# Substitutions in a minibinder against a VRR-NUC domain-containing protein

The target is a VRR-NUC domain-containing protein, with the sequence: MPAPVRESDVEKYLVRQVKALGGEVRKVKWIGRDGAPDRLVMLPVLECYDRFIVRGPIWVELKRPGGKAKFPSDARERRQAREHERMRKMGQRVEVIDSFEGVDEVLR

The starting minibinder has the sequence: GVSEERGAELVRRLEEAIEELPEPGLESAREINRVRNEISEELKELLRENPGSKELLWMLGDVTIKAMQYILQALDEEEEE

A model of the two together, with the target as the first chain:
């Protein structure tokens, strides 16, 4: 019987896919702060035939499968959503990811 | 190399800007965000010149993390007033 997909499986897939693109995933520890995303994805600049594509950093909040659809579902997650919006107002890209497909969509 | 040395100077410029601010609040958050944007664009230019540099990628991450750590804290202190 195959084991269900866990949050750590989504994380491993994110790391794998980002590294395949030449990028890095940083685990971010926030001291004295609750709700900010704990992963930062950094992707290199792509040189395309007719232009350079700048891929800025992406803040990632990982959830167990199904957790994105429920987000935000409690007080802790509402604090996360508030922090995400504060970061977006400062020009940050913040994504909630709970699946391999979600990783692929964010990295497209 | 020369590009990584320039990148390190940019990271230090952010750190100095944070240290020189007199009081955290909305204005200091906006100022650090402005400095972050400027430095990030310079780092992206260095990355275009050195697309395989993991050091420059790491520095872009450092700038992003350090600035957001300051900004979110500064916004909290503004709300407490």
């Amino acid at each position: 019987m195959p084991a269900p997909v866990r949050e750590s499986d989504v994380e491993k897939y994110l790391v794998r896919q980002v590294k395949a693109l030449g990028g890095e995933v940083r685990k971010v520890k926030w001291i004295g702060r609750d709700g900010a995303p704990d992963r930062l994805v950094m992707l290199p600049v792509l040189e395309c035939y007719d232009r350079f594509i700048v891929r800025g950093p992406i803040w990632v909040e990982l959830k167990r499968p199904g957790g994105k659809a429920k987000f935000p579902s409690d007080a802790r997650e509402r604090r996360q959503a508030r922090e995400h919006e504060r970061m977006r107002k400062m020009g940050q890209r913040v994504e909630v990811i709970d699946s391999f497909e979600g990783v692929d969509e964010v990295l497209r | 190399g020369v590009s990584e040395e320039r990148g390190a100077e940019l990271v230090r410029r952010l750190e100095e800007a944070i240290e020189e601010l007199p009081e955290p609040g909305l204005e200091s958050a906006r100022e650090i965000n402005r400095v972050r944007n400027e430095i990030s664009e310079e780092l992206k230019e260095l990355l275009r010149e050195n697309p395989g540099s993991k050091e420059l990628l790491w520095m872009l991450g450092d700038v992003t993390i350090k600035a957001m750590q300051y900004i979110l804290q500064a916004l909290d202190e503004e709300e407490e007033e």

All structures and binding effects described here are predicted by computation, and none has been measured in the laboratory.

Round 1. The binder substitution I65F scores far below its parent, the starting design. I65, on the binder's third helix, rests against the target's R26, V28 and L40, whereas the phenylalanine variant cannot be placed on the target with confidence. Both side chains are hydrophobic, so the likely difficulty is shape: a broad, rigid ring may not fit where a compact branched chain does. The parent is kept.

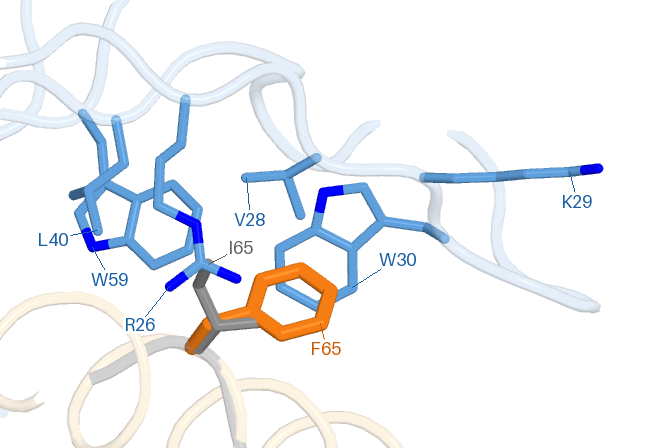
I65F laid onto the parent's pose near target R26, V28 and L40, with the old side chain in gray, the new one in orange and target residues in blue. In every panel, a dashed line is a polar contact in that particular model; the text goes by what most predictions agree on, which may be fewer bonds.

Round 2. L72I also scores far below the parent. L72, further along the third helix, lies against target W30, R33, R86 and M87, and makes a backbone hydrogen bond with R33. With isoleucine, no reliable binding arrangement emerges. The two residues are isomers, but isoleucine branches closer to the main chain and is somewhat less favorable in a helix. The result suggests that this site needs the particular shape of leucine, which stays.

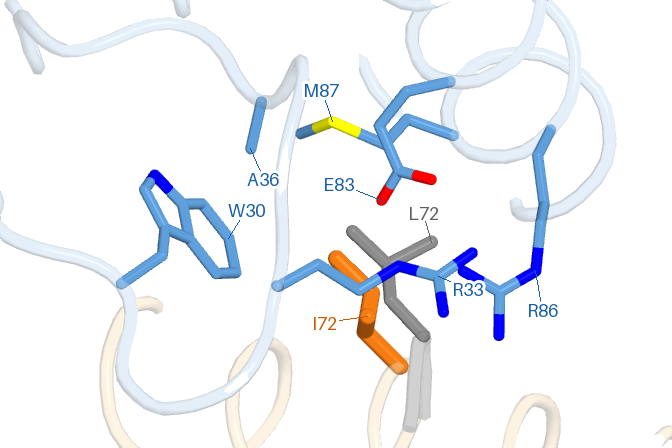
L72I beside target W30, R33, R86 and M87.

Round 3. With K54Y, the design scores far below the parent and is set aside. K54, near the start of the third helix, only brushes target G22 and E24, yet the tyrosine variant has no dependable pose. Such light contact does not explain so large a loss. One possibility is that a flexible, positive side chain suits the neighborhood of the acidic E24 better than a neutral ring does.

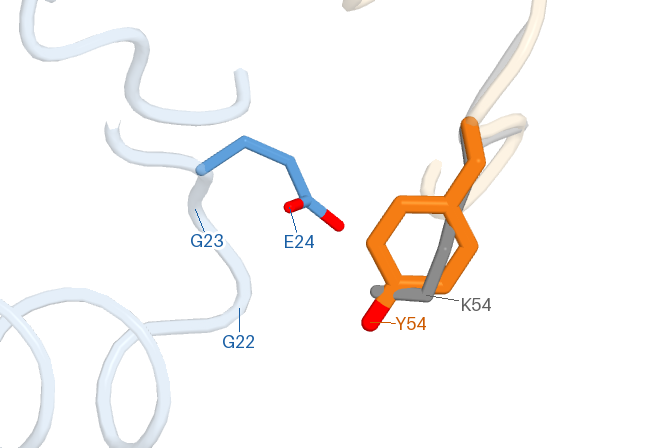
K54Y superimposed on the parent's pose, near target G22, G23 and E24.

Round 4. L72K scores far below the parent. The binder adopts a different pose, in which K72 makes no lasting contact with the target. Lysine would put a positive charge between target R33 and R86, while offering W30 and M87 a poorer nonpolar partner, and either effect could disfavor the original arrangement. Leucine is again retained, now in preference to both an isomer and a charged residue.

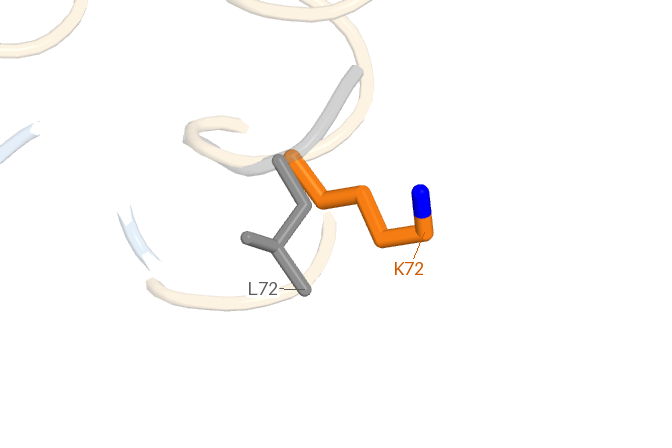
L72K with the old binder laid onto the new pose, where no target residue is close enough to draw.

Round 5. The Q69L variant scores far below the parent. Q69, on the third helix, hydrogen-bonds to the backbone of target K29 and leans against W30. Leucine could in principle cover a tryptophan ring, but its side chain cannot form a hydrogen bond, and the model no longer settles on a trustworthy complex. The glutamine amide probably helps fix the helix against this target loop, and it remains in place.

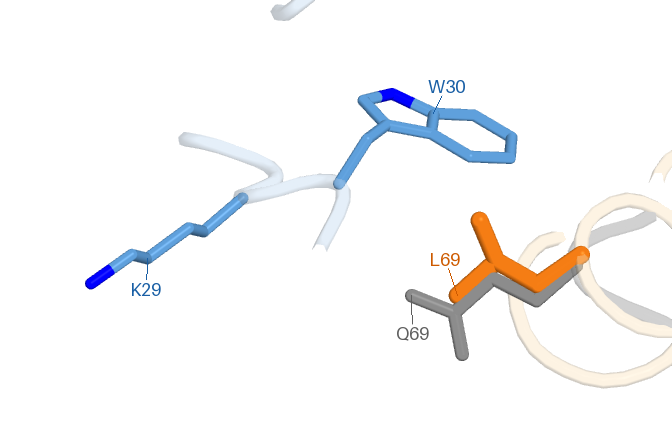
Q69L overlaid on the parent's pose, next to target K29 and W30.

Round 6. E49K scores above the parent. Position 49 lies at the end of the binder's second helix, and neither glutamate nor lysine touches the target consistently, so direct contacts do not account for the gain. Reversing the charge may improve longer-range electrostatics. It may also steady the helix, since positive residues are generally favored near a helix's C-terminal end. The E49K design becomes the new parent.

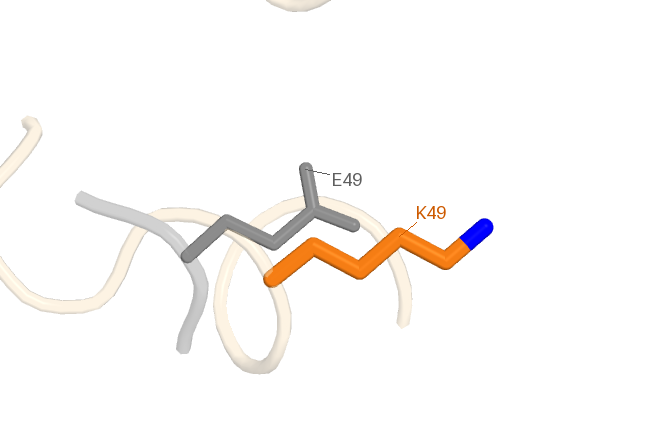
E49K, with no target residue near enough to be shown.

Round 7. Q73D scores below the new parent. Q73, on the third helix, grazes target R33, and an aspartate might be expected to pair with that arginine. Here, however, the binder takes a different pose, and D73 has no stable partner on the target. Losing so marginal a contact hardly explains the change in pose. E49K remains the only substitution carried forward.

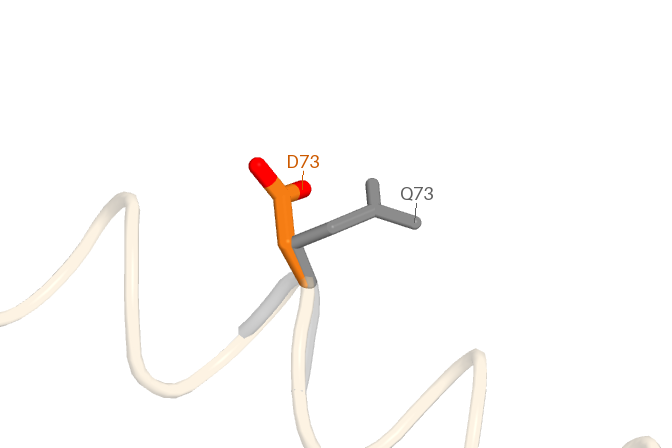
Q73D with the old binder superimposed on the new pose, and no target residue within drawing distance.

Round 8. L75F scores about level with the parent. L75, late in the third helix, sits against target R86, and the larger phenylalanine keeps that contact while also reaching M90. Meanwhile, a backbone hydrogen bond between binder L72 and target R86, present in the current parent, disappears. The position appears to have room for a ring, but the gain and the loss may cancel. The substitution is not adopted.

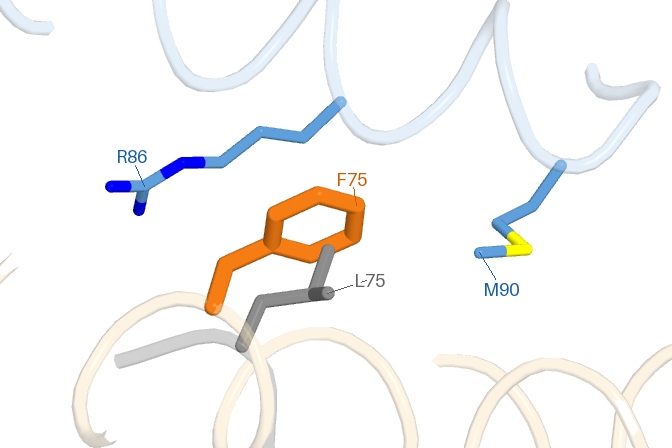
L75F alongside target R86 and M90.

Round 9. D76N scores far below the parent. D76, on the third helix, forms salt bridges with target R33 and R86, although it also lies near the like-charged E83. Asparagine is similar in size but neutral, and it keeps only a hydrogen bond and packing with R33. Binder L72 loses its packing against R33 and its backbone hydrogen bonds with both arginines. A new salt bridge from binder E79 to R86 does not make up the difference. The negative charge at 76 seems to be worth much more than any repulsion from E83, and it is kept.

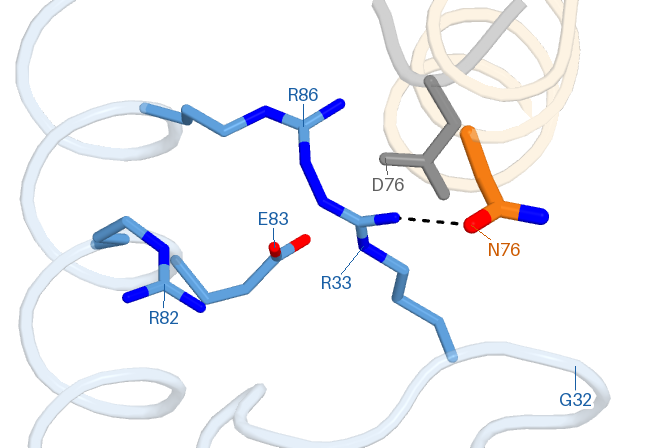
D76N among target R33, R82, E83 and R86.

Round 10. Under L60A, the design scores far below the parent. L60, on the third helix, presses against target P57. With alanine the binder shifts, and position 60 ends up in faint contact with target Y13 and Q17 instead. Binder W58 loses its packing against target R26, and binder I71 comes away from target M90. The leucine's bulk probably helps hold the whole helix in register, so that trimming it disturbs contacts several turns away. The parent stands.

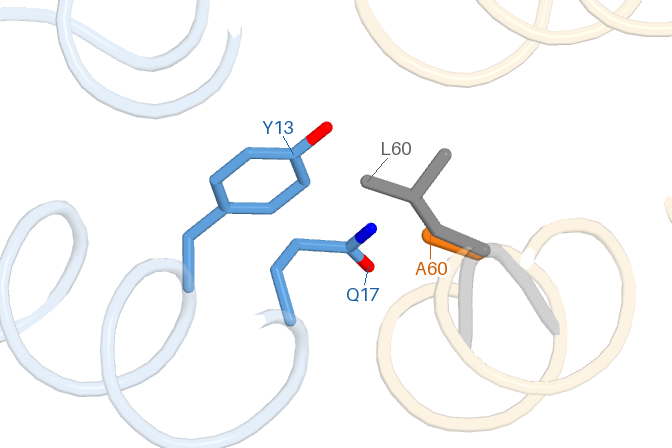
L60A near target Y13 and Q17, with the old binder laid onto the new pose.

Round 11. S3A scores above the parent. Position 3, at the beginning of the first helix, makes no sustained contact with the target as either serine or alanine. The contact that is gained lies far away in the sequence, where binder L75 now packs against target M90. Alanine generally favors helix formation and may subtly adjust the binder's fold, but the contacts do not establish a mechanism. The design carrying S3A + E49K becomes the parent.

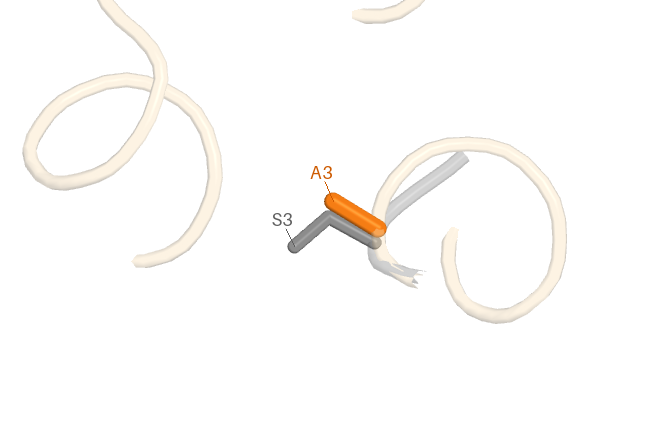
S3A, which has no target residue close enough to appear.

Round 12. G61A scores about the same as this parent. G61, on the third helix, makes only glancing contact with target R26, L40 and M42, and the added methyl group packs against M42. Nearby, binder L60 gains contact with M42 and binder T64 with target P57. In exchange, binder W58 loses its backbone hydrogen bond with R26 and its packing on M42, and binder I65 parts from target W59. The methyl group seems to redistribute the packing without improving it, so glycine stays.

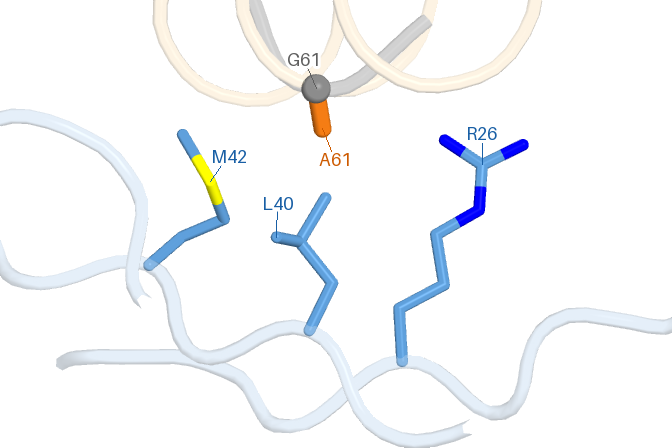
G61A facing target R26, L40 and M42.

Round 13. Q73D, now made in the S3A + E49K background, scores roughly even with the parent. This time the light touch of Q73 on target R33 becomes a salt bridge from D73, while binder I65 loses its packing against target W59. The parents in this round and round 7 differ only by S3A, so the outcome may depend on background or on variability in the modelled pose. In neither case does aspartate help, even when the salt bridge forms, and Q73 is retained.

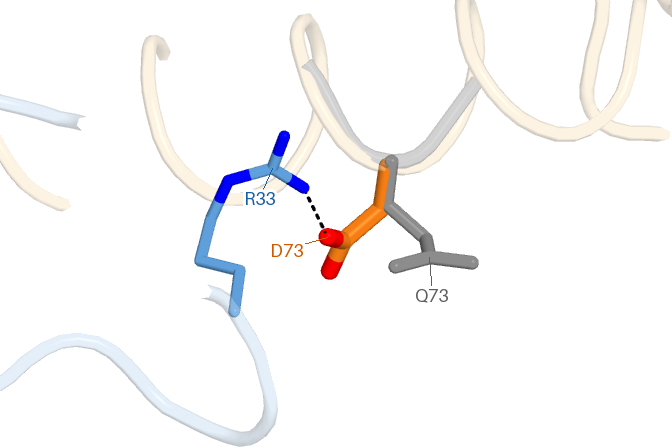
Q73D next to target R33.

Round 14. Q69M scores far below the parent. Methionine approximates the length and flexibility of glutamine, but it lacks the amide that bonds to the backbone of target K29. As with leucine in round 5, the variant cannot be positioned with confidence. Two differently shaped nonpolar residues giving the same result strengthens the inference that the hydrogen bond matters, beyond simply covering target W30. Glutamine is kept.

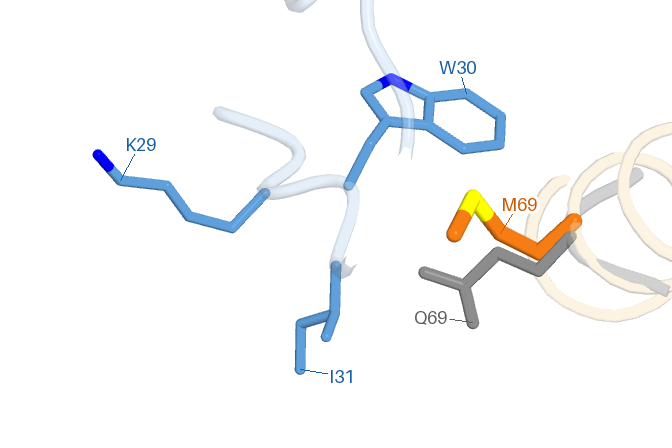
Q69M placed on the parent's pose, near target K29, W30 and I31.

Round 15. The R48E design scores far below the parent and is dropped. R48, on the second helix, packs against target F52 and donates a hydrogen bond to its backbone. Glutamate is shorter and cannot act as that donor, and it only skims target F52 and V54. Binder L75 also loses contact with target M90. Arginine's reach and hydrogen bonding probably both contribute. Together with round 6, the result is also consistent with a preference for positive charge at this end of the helix.

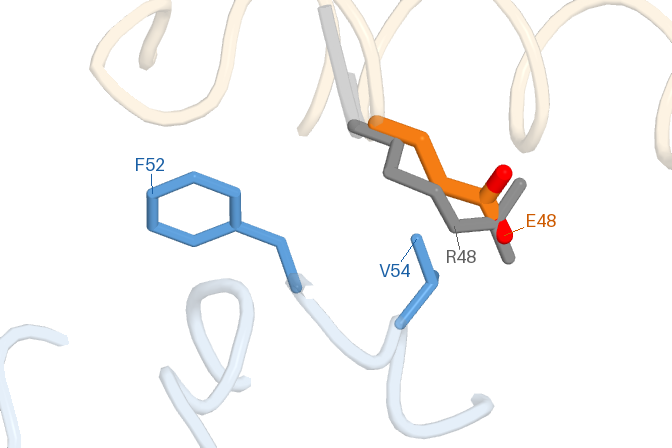
R48E beside target F52 and V54.

Round 16. D76Y scores far below the parent. Tyrosine packs against target R33 but cannot reproduce the aspartate's salt bridges with R33 and R86. Binder L72 loses its backbone hydrogen bond with R86, and binder L75 its contact with target M90. As in round 9, binder E79 pairs with R86 without rescuing the design. A small amide and a large ring both fare poorly here, which points to the missing charge as the common cause. The parent is unchanged.

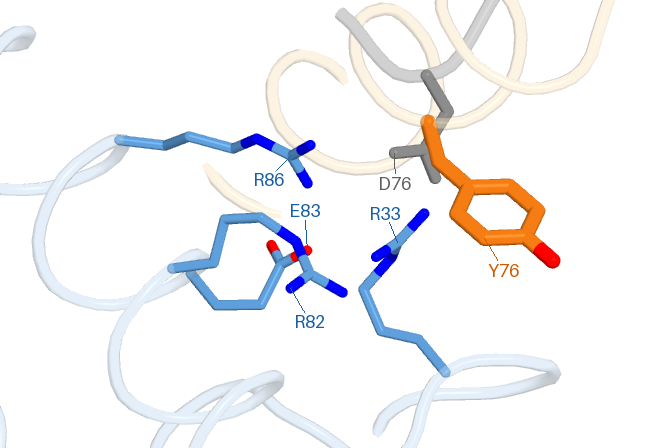
D76Y surrounded by target R33, R82, E83 and R86.

The best design overall carries S3A + E49K. It scores far above the starting design, and its predicted interface is a confident one. Its sequence is: GVAEERGAELVRRLEEAIEELPEPGLESAREINRVRNEISEELKELLRKNPGSKELLWMLGDVTIKAMQYILQALDEEEEE

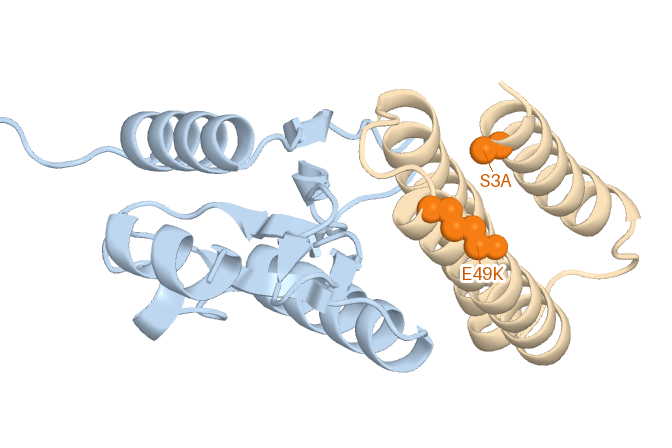
The final complex, with the target in pale blue, the binder in pale orange and the side chains that differ from the start as orange spheres.

For this target, the predictions favor a closely fitted nonpolar face on the binder's third helix. It includes leucine at 60 against target P57, a compact isoleucine at 65 against target V28, L40 and W59, and leucine at 72 among target W30, R33, R86 and M87. Binder L57, W58, T64, M68 and I71 extend this face, and binder D62 pairs with target R26, although none of these is tested by substitution.

Around that face, the predictions favor specific polar partners: glutamine at 69 for the backbone of target K29, a negative charge at 76 for target R33 and R86, and arginine at 48 for target F52. Lysine is preferred to tyrosine at 54, where in the final model it hydrogen-bonds to the backbone of target G22.

The changes to avoid are aromatic rings at 54 or 65, a truncated side chain at 60, altered branching or positive charge at 72, nonpolar residues at 69, neutral residues at 76 and an acid at 48. New contacts at 61, 73 and 75 bring no predicted advantage. The computed gains come from leaving the interface residues intact and placing alanine at 3 and lysine at 49, two positions with no steady contact with the target.